Scientist: The target is a DUF4258 domain-containing protein from Propionibacteriaceae: MKLKLTQAARKHRIGAARIAHVVSTSQPTVGVRPSGEPEYYWIGGDDRGLELEIVGVLVQTDGEPTMLIIHAMPTALRRK

The starting antibody Fv, with its heavy (H:) and light (L:) chains each numbered sequentially, is: VH: QVQLQESGPGLVAPSQSLSITCTVSGFLLAKSVINWVRQPPGKGLEWLGMITINGIAAYNSALKSRLSISKDNSKSQVFLKMNSLHTDDTARYYCARSIDEILQYWGQGTTLTVSS VL: DIVLTQSPASLSASVGETVTITCRASGNIKGALAWYQQKQGKSPQLLVYYVDLLEDGVPSRFSGSGSGTQYSLKINSLQPEDFGSYYCQHGYNLPLTFGGGTKLEIK

Colleague: Every structure and binding effect here is predicted, and none is measured.

Scientist: So if I introduce L:Y50K, does predicted binding go down?

Colleague: Yes, it drops sharply. L:Tyr50, in CDR-L2, rests against target Thr6 and Leu68. Lysine replaces a broad aromatic face with a flexible, charged chain, which probably covers that patch poorly, though the mutant has no reliable pose to confirm it. The starting design remains the reference.

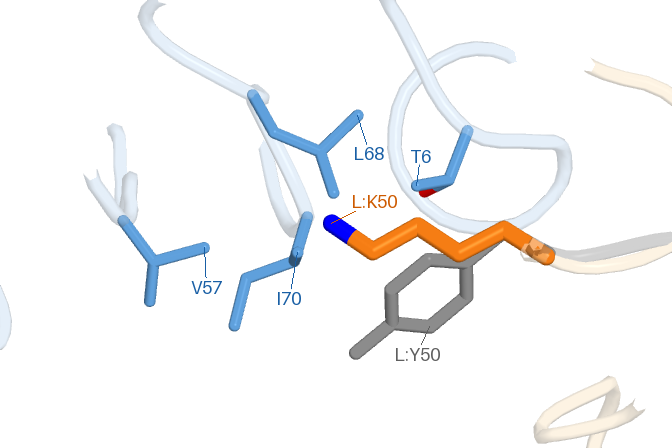
L:Y50K is overlaid on the earlier pose near target Thr6, Val57, Leu68 and Ile70, with the old side chain gray, the new one orange and target residues blue. Here and below, any dashes link polar atoms that lie close in one sampled model; a bond that most other predictions lack is treated as absent in the text.

Scientist: If the binder carried H:Q104E + L:D52G, would its modelled binding get stronger?

Colleague: No, it would weaken greatly, so neither is kept. In the reference, H:Gln104 hydrogen-bonds to the backbone of target Gln60, and L:Asp52 forms a salt bridge with target Arg10. Glutamate lacks the amide donor, and glycine cannot pair with a charge. Either loss could matter, but this candidate's placement is uncertain.

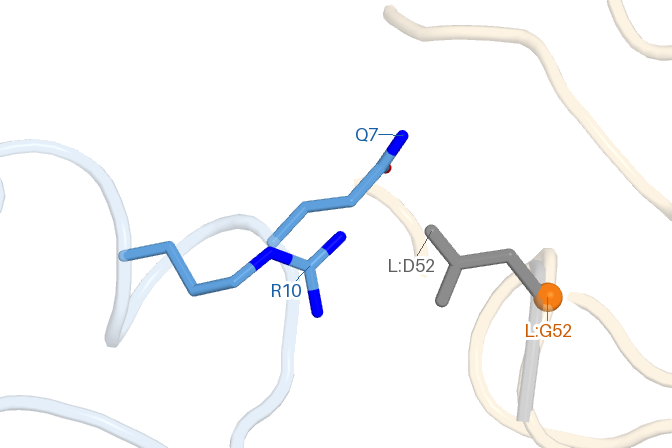
L:D52G is overlaid on the earlier pose beside target Gln7 and Arg10.

Scientist: Does H:I99V sacrifice predicted binding strength?

Colleague: No, strength is roughly preserved. H:Ile99, in CDR-H3, touches target Val59 and Gln60. Valine, one carbon shorter, keeps only Val59, suggesting that the contact with Gln60 adds little here. The reference is unchanged.

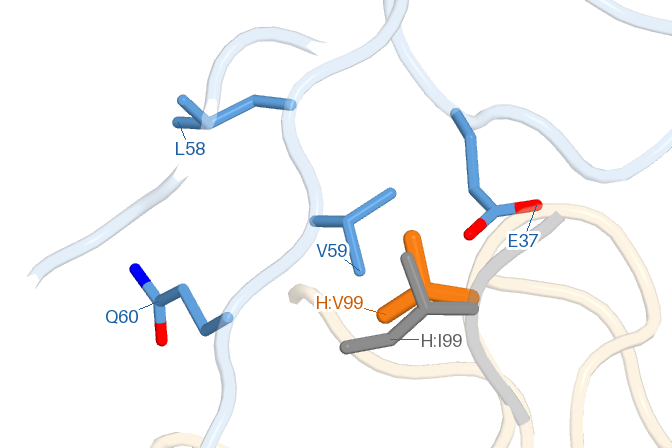
H:I99V is shown with target Glu37, Leu58, Val59 and Gln60.

Scientist: Does modelled binding survive L:Y49H + L:D52T + L:L53F intact?

Colleague: No, it weakens severely, and we drop all three. The framework residue L:Tyr49 hydrogen-bonds to target Lys4 and leans on Leu68, while L:Leu53 meets target Thr6. Histidine shortens the first, phenylalanine enlarges the second, and threonine removes the charge facing target Arg10. With no dependable pose, I cannot separate their effects.

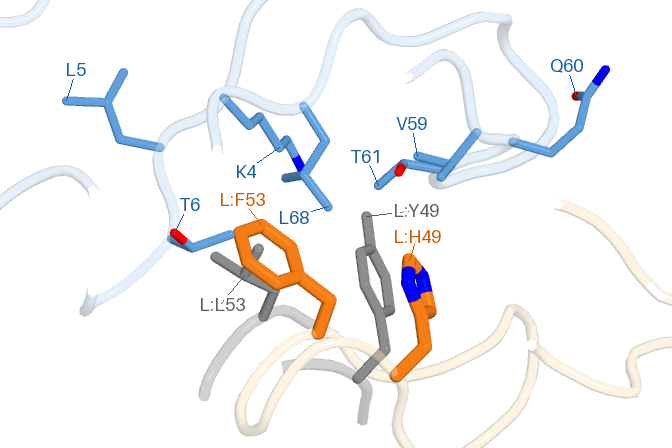
L:L53F and L:Y49H are shown amid target residues including Lys4, Thr6, Thr61 and Leu68.

Scientist: Would you expect H:I99L + L:D52G + L:L53S to destabilise the complex?

Colleague: Yes, it is likely much less stable, so the reference stands. Leucine moves the side-chain branch beside target Val59, glycine again removes the partner for Arg10, and serine offers less nonpolar surface to Thr6. The new contacts are unresolved. Every candidate so far lacking L:Asp52 fares badly, but each carries other mutations too.

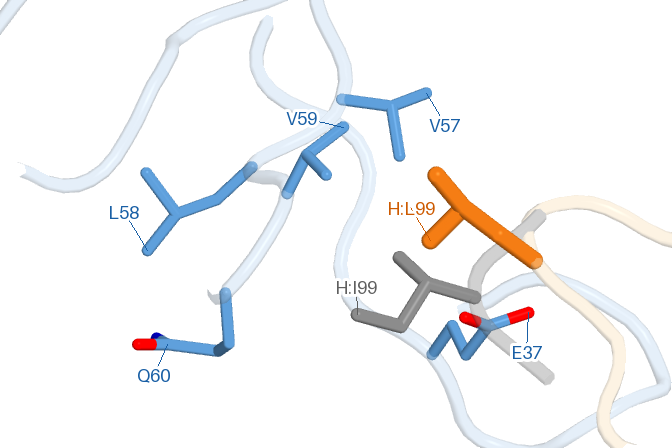
H:I99L is shown near target Glu37, Val57, Val59 and Gln60.

Scientist: If I introduce H:T52L + H:I53S + H:I99N, does computed binding go down?

Colleague: Yes, steeply, and none is carried forward. In CDR-H2, H:Thr52 touches target Ser35, while H:Ile53 makes a backbone-to-backbone hydrogen bond with Ser35 and lies against Gly36 and Glu37. A larger residue followed by a smaller one may upset that fit, and asparagine puts a polar group near target Val59. The pose is too uncertain to single out a cause.

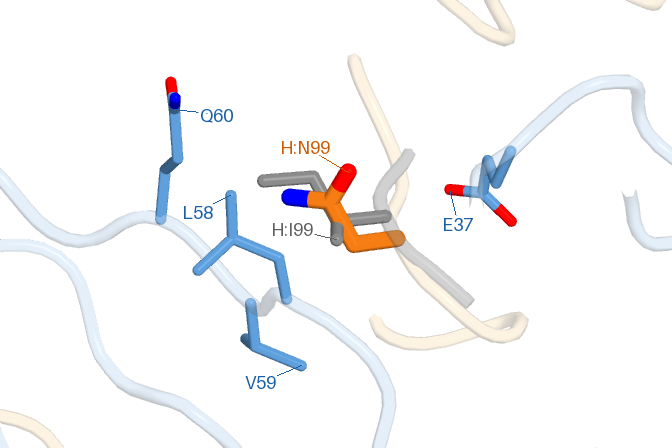
H:I99N is shown with target Glu37, Leu58, Val59 and Gln60.

Scientist: With L:L53G + L:L54Y + L:E55D, would the binder be predicted to hold more tightly?

Colleague: No, far more weakly, so the reference stays. Glycine strips away the side chain meeting target Thr6. Tyrosine adds bulk where the backbone of L:Leu54 hydrogen-bonds to target Lys4, and aspartate shortens a residue that only grazes target Thr61. The CDR-L2 loop may lose its shape, although no trustworthy complex emerges to show it.

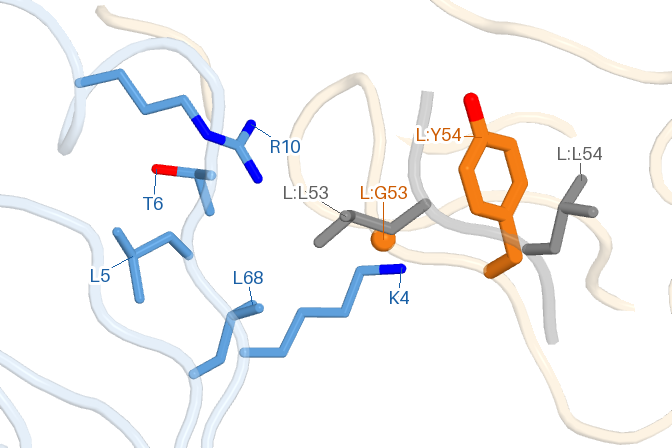
L:L53G and L:L54Y are shown near target Lys4, Leu5, Thr6 and Leu68.

Scientist: Does L:L53N alone cost predicted binding strength?

Colleague: Yes, a great deal, and it is set aside. The mutant cannot be placed with confidence, but asparagine is close to leucine in size and is polar, so I infer that the site by target Thr6 prefers a nonpolar side chain. The phenylalanine, serine and glycine candidates are consistent with a preference for leucine's shape as well, without proving it.

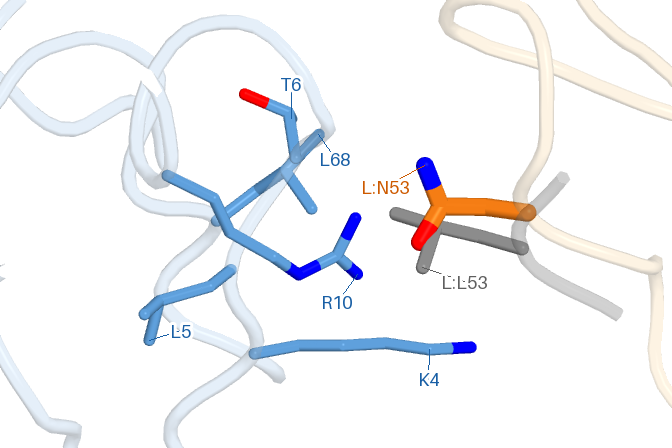
L:L53N is shown with target Lys4, Leu5, Thr6, Arg10 and Leu68.

Scientist: Does computed binding come through L:A32R intact?

Colleague: Yes, and it improves, making this the new reference. L:Ala32, in CDR-L1, has no stable contact, and the arginine sits near target Arg33, where like charges should repel. Elsewhere, L:Tyr50 gains target Ile70, while H:Ile99 loses its contact with target Gln60 and H:Tyr105 loses its hydrogen bond to that residue's backbone. A slight repositioning may help, but the contacts do not clearly explain the gain.

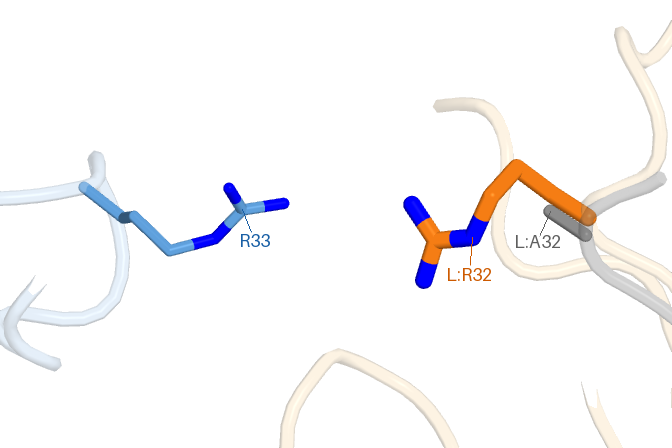
L:A32R is shown beside target Arg33.

Scientist: Would you expect H:I99L + L:Y49E to destabilise the complex?

Colleague: Yes, it is likely badly destabilised, and the reference holds. Glutamate might seem a good partner for target Lys4, but it removes the ring that covers Leu68. Leucine again alters the shape facing target Val59. There is no convincing pose, and neither mutation appears alone, so either could be responsible.

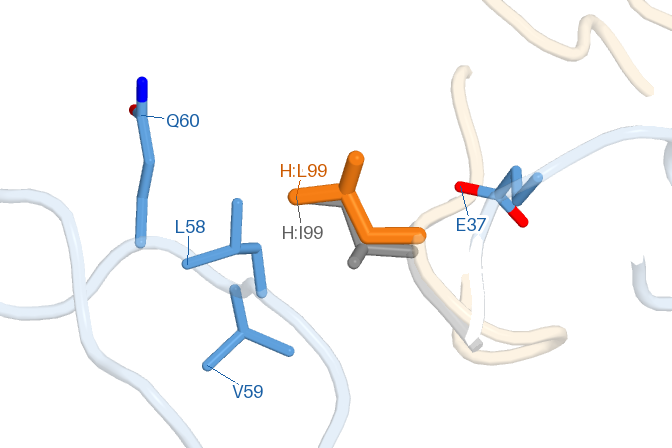
H:I99L is shown beside target Glu37, Leu58, Val59 and Gln60.

Scientist: And if I introduce H:V33I + H:I53L + L:Y50S, does predicted binding fall?

Colleague: Yes, a long way, so these are discarded. H:Ile33 keeps valine's contact with target Glu37 and adds Ser35. However, H:Leu53 retains only Gly36, losing Glu37 and the backbone bond to Ser35. L:Ser50 still reaches target Thr6 but leaves Leu68 and Ile70. H:Asp100 also loses target Val57, and L:Asp56 no longer rests against Thr61. The damage may be shared, though the lost aromatic cover echoes L:Y50K.

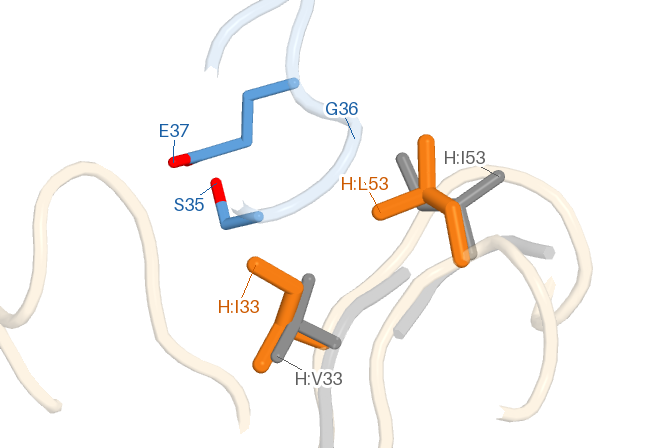
H:I53L and H:V33I are shown with target Ser35, Gly36 and Glu37.

Scientist: If the binder carried H:I99V + L:G31E, would modelled binding get stronger?

Colleague: Yes, it would, and both join the reference. Valine preserves the contact with target Val59. L:Gly31 has no lasting contact, whereas glutamate reaches target Gln7 and hydrogen-bonds to it. Meanwhile, H:Gln104 gives up its bond to the Gln60 backbone, and L:Asp56 its packing against Thr61. Since H:I99V alone is neutral in the starting design, glutamate is the likelier contributor, although the background differs.

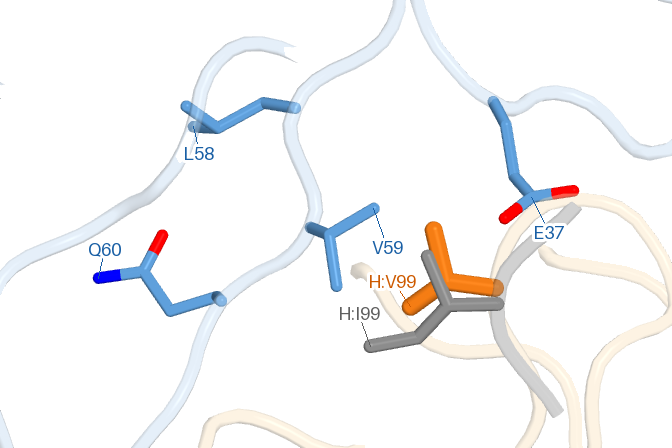
H:I99V is shown next to target Glu37, Leu58, Val59 and Gln60.

Scientist: Does H:N54R + L:Y49P + L:L54W sacrifice computed binding strength?

Colleague: Yes, heavily, so nothing is retained. H:Asn54 only brushes target Gly36, and arginine adds length and charge there. Proline removes the tyrosine serving target Lys4 and Leu68 and constrains the backbone, while tryptophan puts a large ring beside the backbone bond to Lys4. Any of these could interfere, and the binding geometry is unresolved.

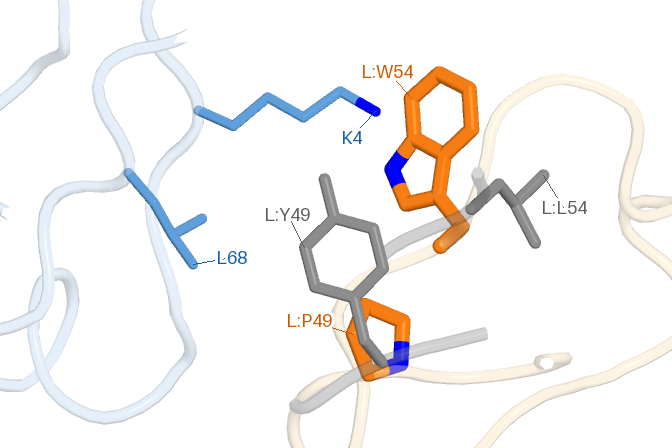
L:L54W and L:Y49P are shown near target Lys4 and Leu68.

Scientist: Does predicted binding survive H:S98T + H:Y105L + L:E55D?

Colleague: Yes, and it improves, so all three are adopted. H:Thr98 skims target Glu37, just as serine does. H:Tyr105 by now touches target Thr61 and hydrogen-bonds to the Asp62 backbone, and leucine keeps neither contact. L:Asp55 comes marginally within reach of target Lys4 and Thr61, where glutamate has no steady partner, and H:Asp100 loses Val57. These contacts do not account for the improvement.

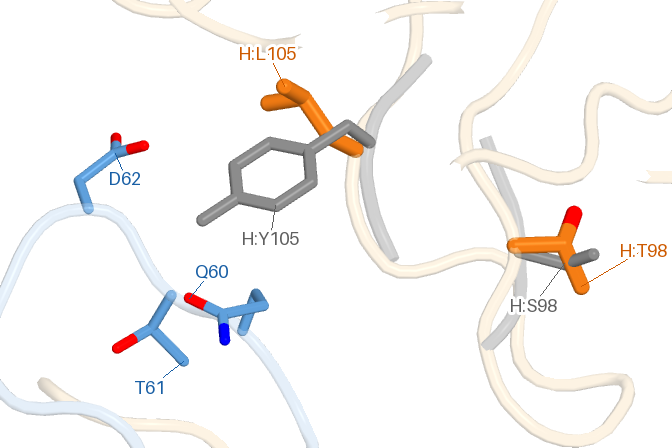
H:Y105L and H:S98T are shown with target Gln60, Thr61 and Asp62.

Scientist: Would you expect H:V99I + H:D100H + L:D55E to destabilise the complex?

Colleague: No, its stability likely stays about the same, and we keep the reference. Isoleucine still meets target Val59, and L:Glu55 loses aspartate's faint contacts. H:His100 trades the salt bridge with target Arg33 for a hydrogen bond, keeps the backbone bond to Glu37, and nestles against Arg33, Glu37 and Val57. Neighbouring H:Glu101 takes up a salt bridge with Arg33, which plausibly compensates.

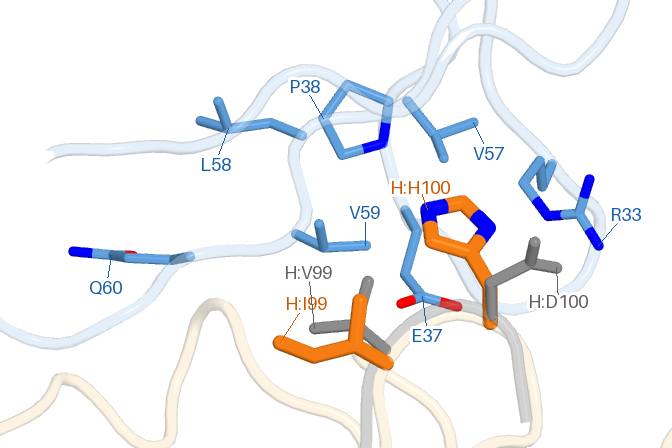
H:D100H and H:V99I are shown among target residues including Arg33, Glu37, Val57 and Val59.

Scientist: If I introduce H:V99N + L:L54S + L:D55P, does modelled binding go down?

Colleague: No, it goes up, and this becomes the reference. H:Asn99 keeps target Val59 and adds hydrogen bonds to Glu37 and the Gln60 backbone. L:Ser54 preserves the backbone bond to target Lys4, and L:Pro55 settles against Thr61. H:Arg97 and H:Gln104 now contact target Gln60, and H:Asp100 regains Val57. No mutation gets sole credit, but the result suggests that asparagine's earlier poor showing reflects its CDR-H2 companions or that background.

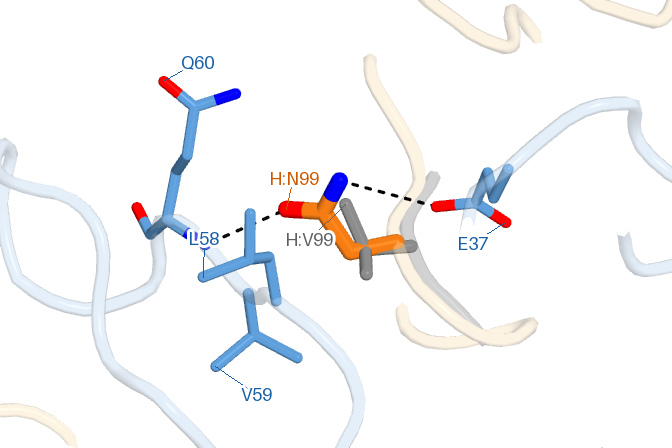
H:V99N is shown with target Glu37, Leu58, Val59 and Gln60.

Scientist: Which design comes out best overall?

Colleague: That last candidate, which has a confidently modelled interface and is predicted to bind far better than the start. It carries H:S98T + H:I99N + H:Y105L + L:G31E + L:A32R + L:L54S + L:E55P.

Its sequence is: VH: QVQLQESGPGLVAPSQSLSITCTVSGFLLAKSVINWVRQPPGKGLEWLGMITINGIAAYNSALKSRLSISKDNSKSQVFLKMNSLHTDDTARYYCARTNDEILQLWGQGTTLTVSS VL: DIVLTQSPASLSASVGETVTITCRASGNIKERLAWYQQKQGKSPQLLVYYVDLSPDGVPSRFSGSGSGTQYSLKINSLQPEDFGSYYCQHGYNLPLTFGGGTKLEIK

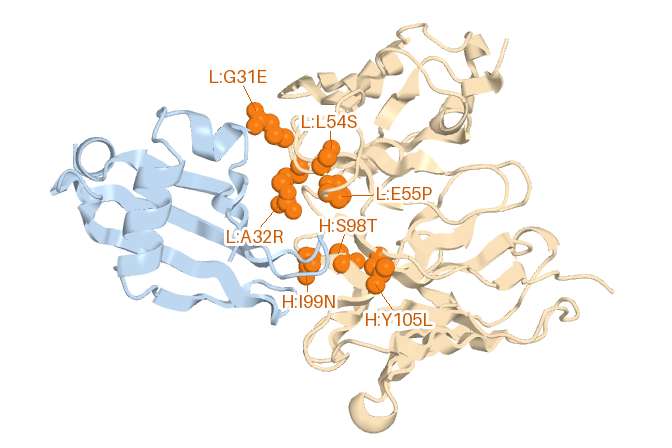
The whole final complex is shown with the target pale blue, the binder pale orange and the side chains that differ from the start as orange spheres.

Scientist: What does this target want from a binder?

Colleague: On the light chain, the predictions favor an aromatic L:Tyr50 across target Thr6, Leu68 and Ile70, and a nonpolar L:Leu53 by Leu5 and Thr6. Those preferences are backed by single mutations. Less directly, they favor L:Tyr49 against target Leu68 and Thr61, and L:Glu31 as a hydrogen-bond partner for Gln7. Acidic L:Asp52 pairs with target Arg10, and L:Asp56 with Lys2 and Lys4. L:Arg32 is favored for reasons that remain unclear.

On the heavy chain, they favor keeping H:Thr52 and H:Ile53 against target Ser35 to Glu37, and an acidic partner for Arg33, apparently at either H:100 or H:101. H:99 accepts a compact side chain against target Val59, with asparagine offering extra hydrogen bonds.

The predictions argue against replacing L:Tyr50 with a charged or small residue, or making L:53 polar. On the weaker evidence of combined mutations, they also discourage removing L:Tyr49 or L:Asp52, and placing large aromatics at L:54, where the bond to target Lys4 comes from the backbone and a small serine can supply it.